The starting design is a 64-residue, three-helix minibinder set against an anti-sigma regulatory factor (a Ser/Thr protein kinase) from Nonomuraea. Nothing here is measured in the laboratory: both the structures and the binding effects are computed.

Target sequence: MTWSFTRADARHLRRSLATHVAGRGLSGVRCAEFVLAVHEGVMNVVEHGGGAGRVRLWRARHLLCCEISDGGPGIPTQCLDRAGMPGPDGECGRGLWLMDQLTDTVTVTSGLQGTVIQISVRLPA

Starting binder: QNPSSYLSAEALGFYKGMLEIAKAKDPNSLIAKILKERVQLILKANPDAPEDEEEKNFYLKLVQ

Folding the sequences together gives this model.
């Protein structure tokens, strides 16, 4: 499942994502937390990635996976440090920190070719 | 730069719901703190988003 988005699409993307996440076996609070994690990733792309990007949602056996990507200039290095919560001026880092707290895995690859953020959660048996 | 465009009035209900969940788990958590900041930023940029005085007072209590 794939969505292209710009800044104006955030509400539609969030609603569509929630429907598809629920249909793939993640419900209630866990669904809401997953949607929040993706929303924070989308906001990072809109702010740092040139304002447009793509979201891809898939299931790999026991994992629900989501990839947020853009072809922009990449995320500043200070935003990639998730060891502690960034200070008030570290808005992009707070989003990535929050994604890490809400999901089972977060990986970020970022450079001059753009950014790829991948998140996953383990689905119930 | 101004991230307020991500934090539009449309997202207020979403962040409200997420903050309620986070506070129920641990009102003093760093997650709850970040979500309070998100709600506060949206309300500052959209002071008319609460529909009436009761809802406005609800948000004031929620972010405390």
């Amino acid at each position: 499942m794939t969505w292209s988005f710009t800044r104006a699409d955030a509400r539609h993307l969030r609603r569509s994502l929630a429907t598809h996440v629920a249909g793939r076996g993640l419900s209630g609070v866990r669904c809401a937390e997953f949607v929040l994690a993706v929303h924070e990733g989308v906001m990072n792309v809109v702010e740092h990635g040139g304002g447009a990007g793509r979201v891809r949602l898939w299931r790999a056996r026991h994992l629900l996976c989501c990839e947020i990507s853009d072809g922009g200039p990449g995320i500043p290095t200070q935003c990639l440090d998730r060891a502690g919560m960034p200070g008030p001026d570290g808005e992009c880092g707070r989003g990535l920190w929050l994604m890490d707290q809400l999901t089972d895995t977060v990986t970020v690859t970022s450079g001059l070719q753009g950014t790829v953020i991948q998140i996953s959660v383990r689905l119930p048996a | 730069q101004n991230p307020s465009s991500y934090l539009s009035a449309e997202a207020l209900g979403f962040y409200k719901g997420m903050l309620e969940i986070a506070k129920a788990k641990d009102p003093n958590s760093l997650i709850a703190k970040i979500l309070k900041e998100r709600v506060q930023l949206i309300l500052k940029a959209n002071p008319d988003a609460p529909e009436d005085e009761e809802e406005k007072n609800f948000y004031l209590k929620l972010v405390q």

The binder's first helix lays F14, Y15, M18 and I21 along the target helix that carries V29, L36 and H39. Its second helix gathers L30, I31 and I34 around target W97, while binder Y6, in the opening loop, rests on target M43 and E47. Salt bridges join binder E10, K25, E37 and R38 to target R14, E33, R94 and E40, respectively. Each variant is made from the best design so far, the incumbent, and compared with it.

E10D/M18Q seems to enhance predicted affinity. Binder E10 lies against target R11 and pairs with R14, whereas the shorter aspartate pairs with both arginines and adds a backbone hydrogen bond to R14. Binder M18 touches target A32, E33 and L36; glutamine stays against L36 and uses its amide to hydrogen-bond to the A32 backbone. Either polar gain could be responsible, and both swaps pass into the new incumbent.

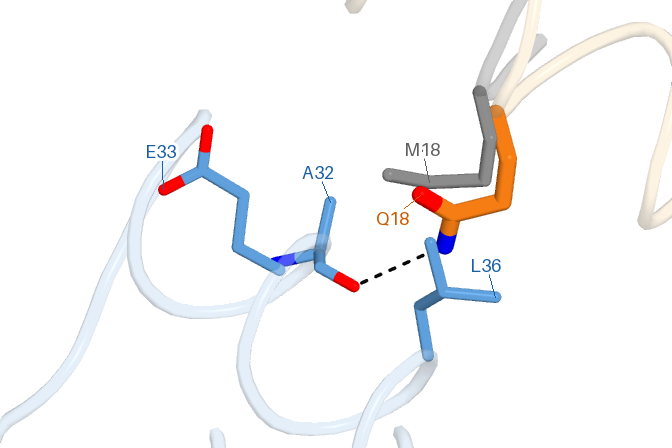
M18Q beside target A32, E33 and L36, with the old side chain gray, the new one orange and the target's residues blue. Each close-up shows one of several predicted models, with close polar atoms joined by dashes; the text follows the consensus of the predictions, so the two can differ.

Once L7E/Y15M/L30R/R38Q is introduced, binding is expected to fall far below the incumbent's. No reliable pose emerges, so only the old contacts can be read. Binder Y15 hydrogen-bonds to target H39 and E40, and binder R38 pairs with that same glutamate. The swaps remove both the hydroxyl and the positive charge, and put charges where binder L7 and L30 cover target M43 and W97. Any of these could be costly.

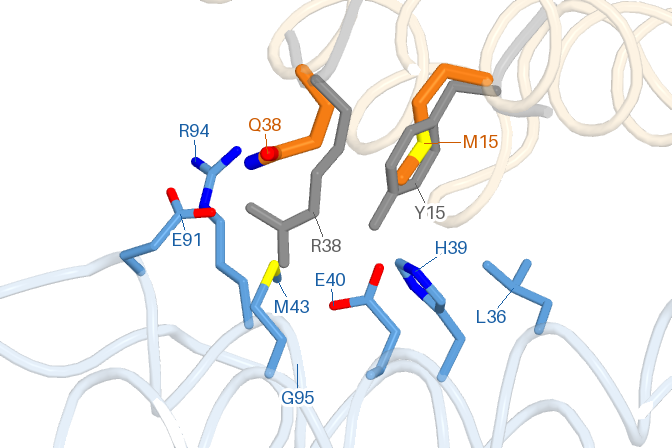
R38Q and Y15M, laid onto the incumbent's pose near target H39, E40 and M43.

Engineered into the incumbent, I31L greatly loosens predicted binding. Binder I31 nestles among target W97, L98 and Q101, and with leucine the binder cannot be placed with confidence. The two side chains are isomers of similar hydrophobicity, so the likely issue is shape: isoleucine branches next to the backbone, leucine one carbon farther out.

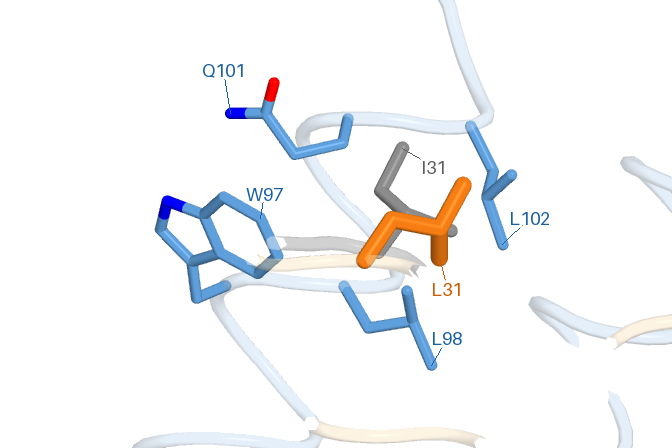
I31L with target W97, L98, Q101 and L102.

The binder is altered by K56D/L60F, and its predicted grip stays about as it was. Neither third-helix position holds a steady target contact before or after. The pose nonetheless shifts: binder D52 and E55 pair with target R11, and binder E54 with target R15, while binder D10 loses its salt bridges. One set of ion pairs may simply offset another, and the incumbent stands.

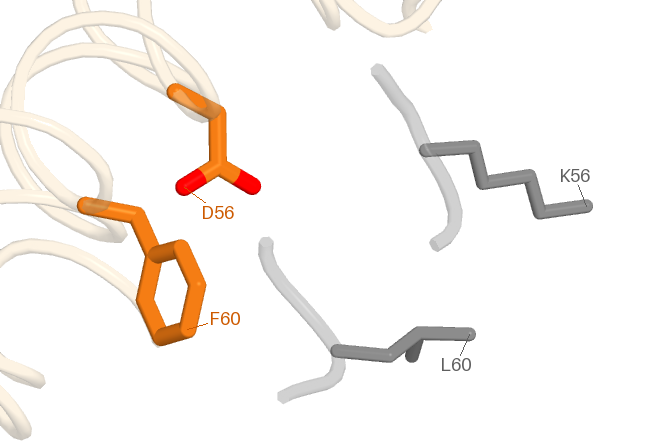
K56D and L60F, with the old binder laid onto the new pose and no target residue near enough to draw.

Here S4H/Y6L/D10W/F14W sharply lowers computed binding. In the incumbent, binder S4 hydrogen-bonds to target E47, binder Y6 covers target H39, M43 and V46, and binder F14 sits among target R14, V35, L36 and H39. The variant has no dependable pose. Tryptophan cannot replace the salt bridges of binder D10 and may crowd the phenylalanine's site, but the four effects cannot be separated.

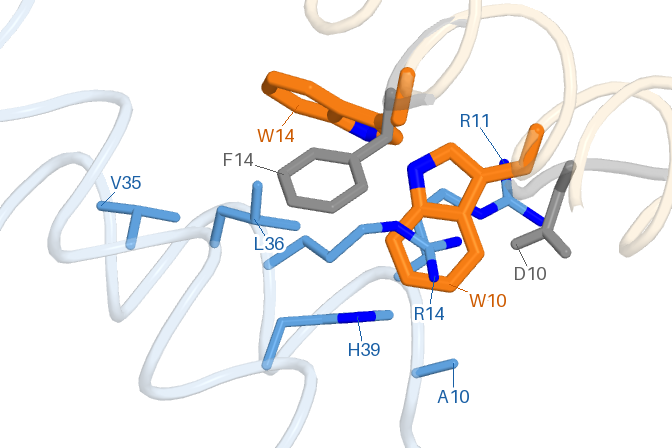
D10W and F14W, overlaid on the incumbent's pose with target R11, R14, V35, L36 and H39.

L30N seems to leave predicted affinity roughly intact. Binder L30 leans on target W97, and asparagine touches both W97 and M85. That a small polar side chain serves about as well suggests that this position depends little on hydrophobic burial. The swap is not carried forward.

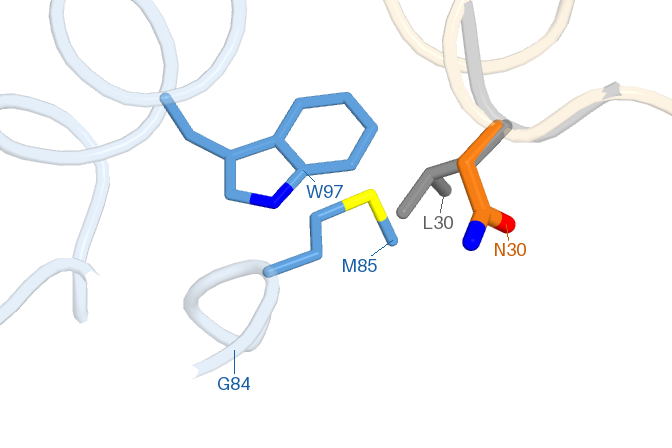
L30N beside target G84, M85 and W97.

With S4W/Y6I/D10W/F14Y, binding is expected to decrease steeply relative to the incumbent. The model finds no convincing placement. The binder gives up the serine that bonds to target E47 and the carboxylate that pairs with target R11 and R14. It also loses an aromatic ring beside target M43 and brings a hydroxyl to the largely nonpolar site at target V35 and L36, so several causes are plausible.

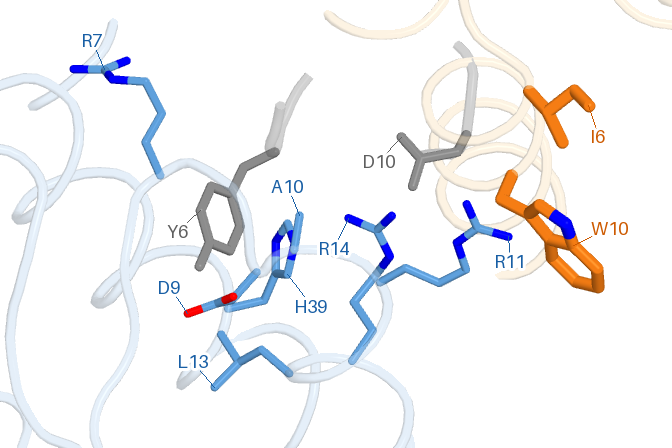
Y6I and D10W, set on the incumbent's pose near target R7, R11, R14 and H39.

Built into the incumbent, F14L/Q18A loosens modelled binding. Leucine reaches the same target residues as binder F14, though with less surface to offer. Alanine loses the hydrogen bond to the backbone of target A32 and only grazes L36. Nearby, binder Y15 settles on target L36, binder L35 moves from there to target L98, and binder K25 loses its bridge to target E33. The two smaller side chains probably fit this face less completely.

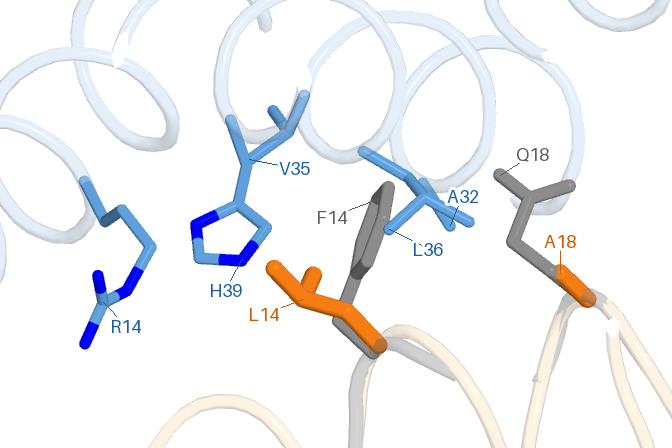
F14L and Q18A by target R14, A32, V35, L36 and H39, with the old binder laid onto the new pose.

The binder is altered by S4N/F14H/Q18M/I31L, and its predicted grip is thereby much loosened. Asparagine drops the bond to target E47, and histidine only brushes target V35 and L36. Methionine regains its original packing but cannot bond to the target backbone as glutamine does. Binder L31 keeps target W97 while losing L98 and Q101, and the bridge from binder K25 to target E33 breaks. I31L is damaging alone, so the share of the other swaps is uncertain.

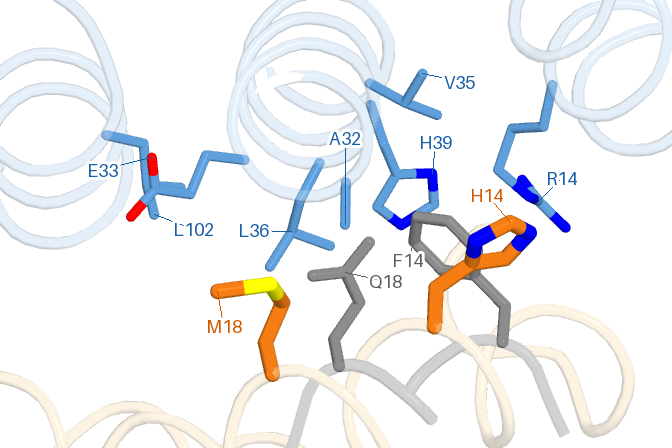
Q18M and F14H among target R14, A32, E33, V35, L36 and H39.

Here Q18F/I21V/L30Y/I31H lowers predicted binding. Phenylalanine touches target A32 and L36 without glutamine's hydrogen bond, valine still meets target V29, and tyrosine covers target M85 and W97. Binder H31 contacts target L98, Q101 and L102 but leaves W97. In a shifted pose, binder D52 and E55 replace D10 as partners of target R11. The lost hydrogen bond and the polar ring in isoleucine's place are both reasonable suspects.

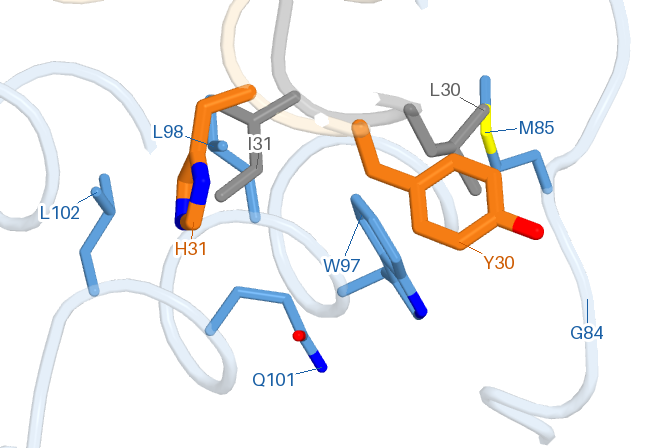
I31H and L30Y with target M85, W97, L98, Q101 and L102.

Y15F/I31M seems to diminish predicted affinity severely. No trustworthy pose remains, although both swaps look conservative. Phenylalanine lacks the hydroxyl that binder Y15 offers to target H39 and E40, and flexible, unbranched methionine may fit poorly where binder I31 meets target W97 and L98. Either change might suffice.

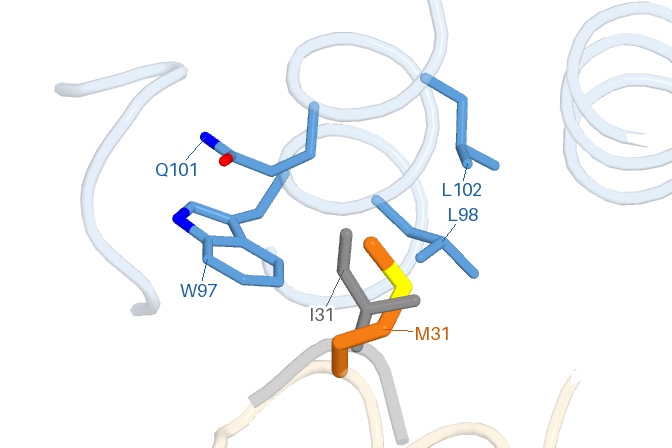
I31M next to target W97, L98, Q101 and L102.

Once Y6R/F14Y/Y15F/I21V is in place, binding is expected to drop far below that of the incumbent. The binder's position is again unresolved. Its hydroxyl for target H39 and E40 is gone, a new one appears at the site by target V35 and L36, and the side chain on target V29 shrinks. Arginine in place of binder Y6 may also be repelled by this arginine-rich part of the target.

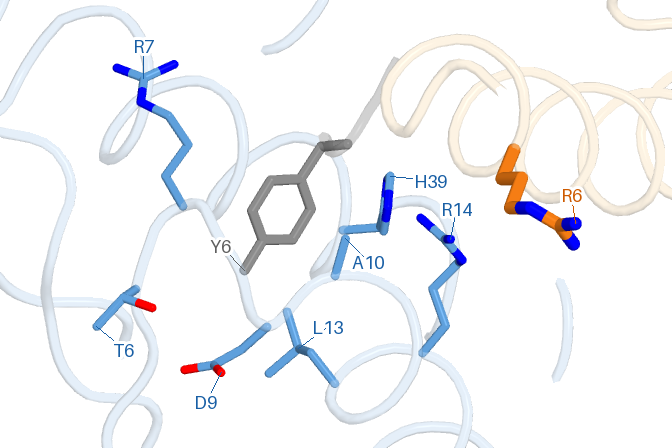
Y6R, laid onto the incumbent's pose near target R7, D9, R14 and H39.

Engineered into the incumbent, S4T/Y6R/L35M/E37P loosens computed binding drastically. There is no credible pose to inspect. Proline removes the salt bridge from binder E37 to target R94 and, lacking a backbone amide hydrogen, may distort the second helix. The other swaps alter side chains that meet target E47, M43 and L36, so proline cannot be singled out.

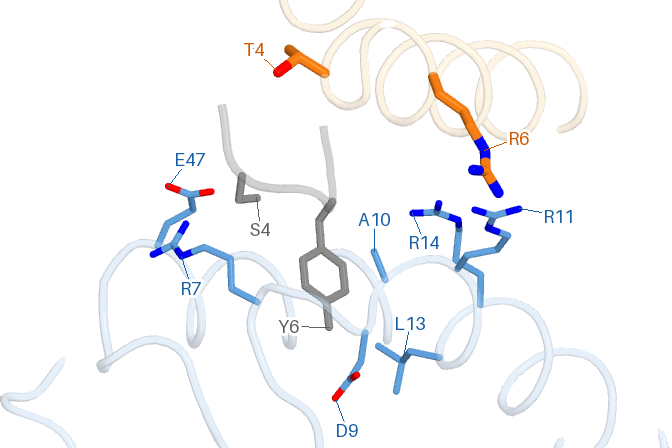
Y6R and S4T, overlaid on the incumbent's pose with target R7, R11, R14 and E47.

The binder is altered by A11Y, and its predicted grip is thereby tightened. Binder A11 scarcely reaches target R14, whereas tyrosine extends to target A10, H39 and M43. The pose shifts too: binder D52 and E55 pair with target R11 and R14, respectively, and binder F58 meets target R15. The gain may come from the ring's own packing, the new seating, or both. This variant becomes the incumbent.

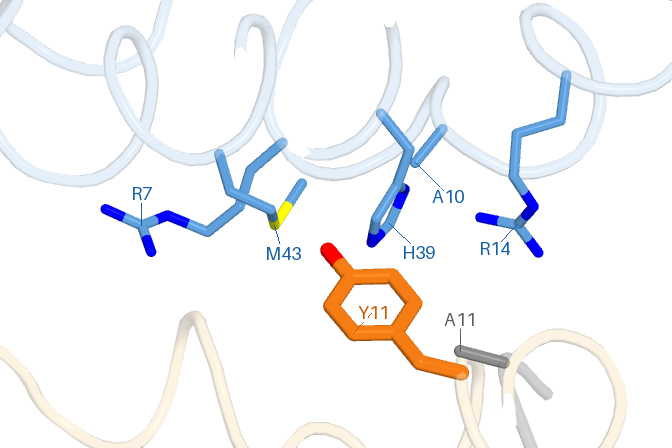
A11Y with target R7, A10, R14, H39 and M43.

Here N2L/P3S/Y11A/E54I raises predicted binding. The contacts explain this poorly. Binder position 2 has no steady partner either way, binder S3 just skims target E47, alanine surrenders the tyrosine's packing, and isoleucine ends a salt bridge from binder E54 to target R15. Elsewhere, binder D10 gains a backbone hydrogen bond to target R11, and binder I34 reaches target M85. All four swaps enter the incumbent, which evidently can do without the tyrosine.

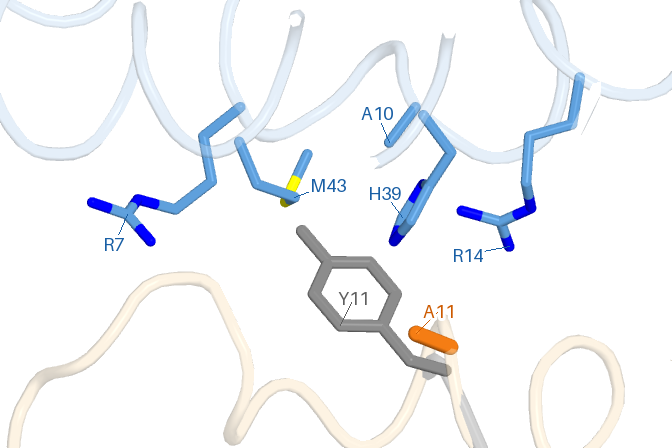
Y11A with target R7, A10, R14, H39 and M43.

Q18M/Y59L seems to leave predicted affinity about level. Methionine trades the hydrogen bond to target A32 for packing that extends to E33. Binder Y59 lies on target A32 and V35, while leucine hardly reaches A32, and binder S5 gains contact with target E47. The changes may balance, or each may be small. The incumbent is retained.

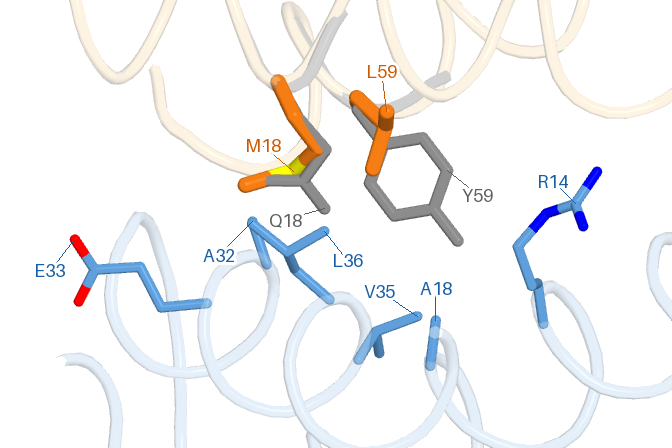
Q18M and Y59L near target A32, E33, V35 and L36.

The best design overall is the start with N2L/P3S/E10D/M18Q/E54I. It is predicted to bind far better than the start, through a confidently modelled interface.

Final binder: QLSSSYLSADALGFYKGQLEIAKAKDPNSLIAKILKERVQLILKANPDAPEDEIEKNFYLKLVQ

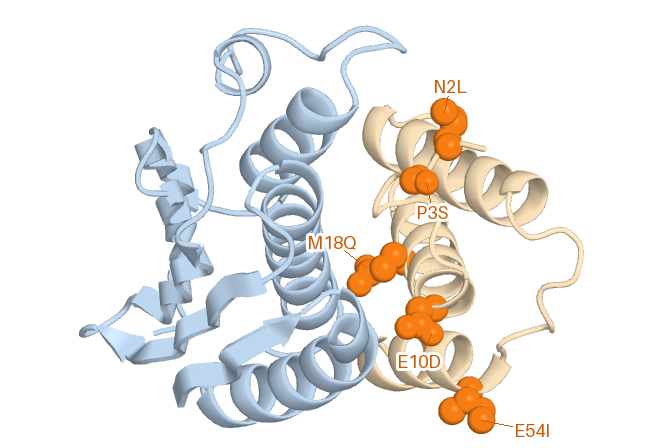
The whole final complex, with the target pale blue, the binder pale orange and side chains that differ from the start as orange spheres.

The predictions favor a binder with a closely fitted nonpolar center and well-placed polar partners. The clearest preference is isoleucine at binder position 31, against target W97 and L98, where even leucine is heavily penalized. Binder I34 shares that patch, while position 30 accepts leucine or asparagine. Combined swaps, which are weaker evidence, support keeping binder F14 against target V35 and L36, and binder Y15 and R38 as partners for target E40. Binder position 18 suits glutamine, with methionine a plausible alternative.

Around this center, the favored design matches charges: binder D10, D52 and E55 face the target's R11 and R14 patch, binder E37 faces target R94, and binder K25 faces target E33. It also brings its own F58, Y59, L62 and V63 onto the target, although new third-helix contacts do not always improve predicted binding. The changes to avoid are reshaping binder I31 and, on the evidence of combined swaps, removing the hydroxyl of binder Y15, replacing binder F14, or giving the binder arginine at position 6, tryptophan at position 10 or proline in its second helix.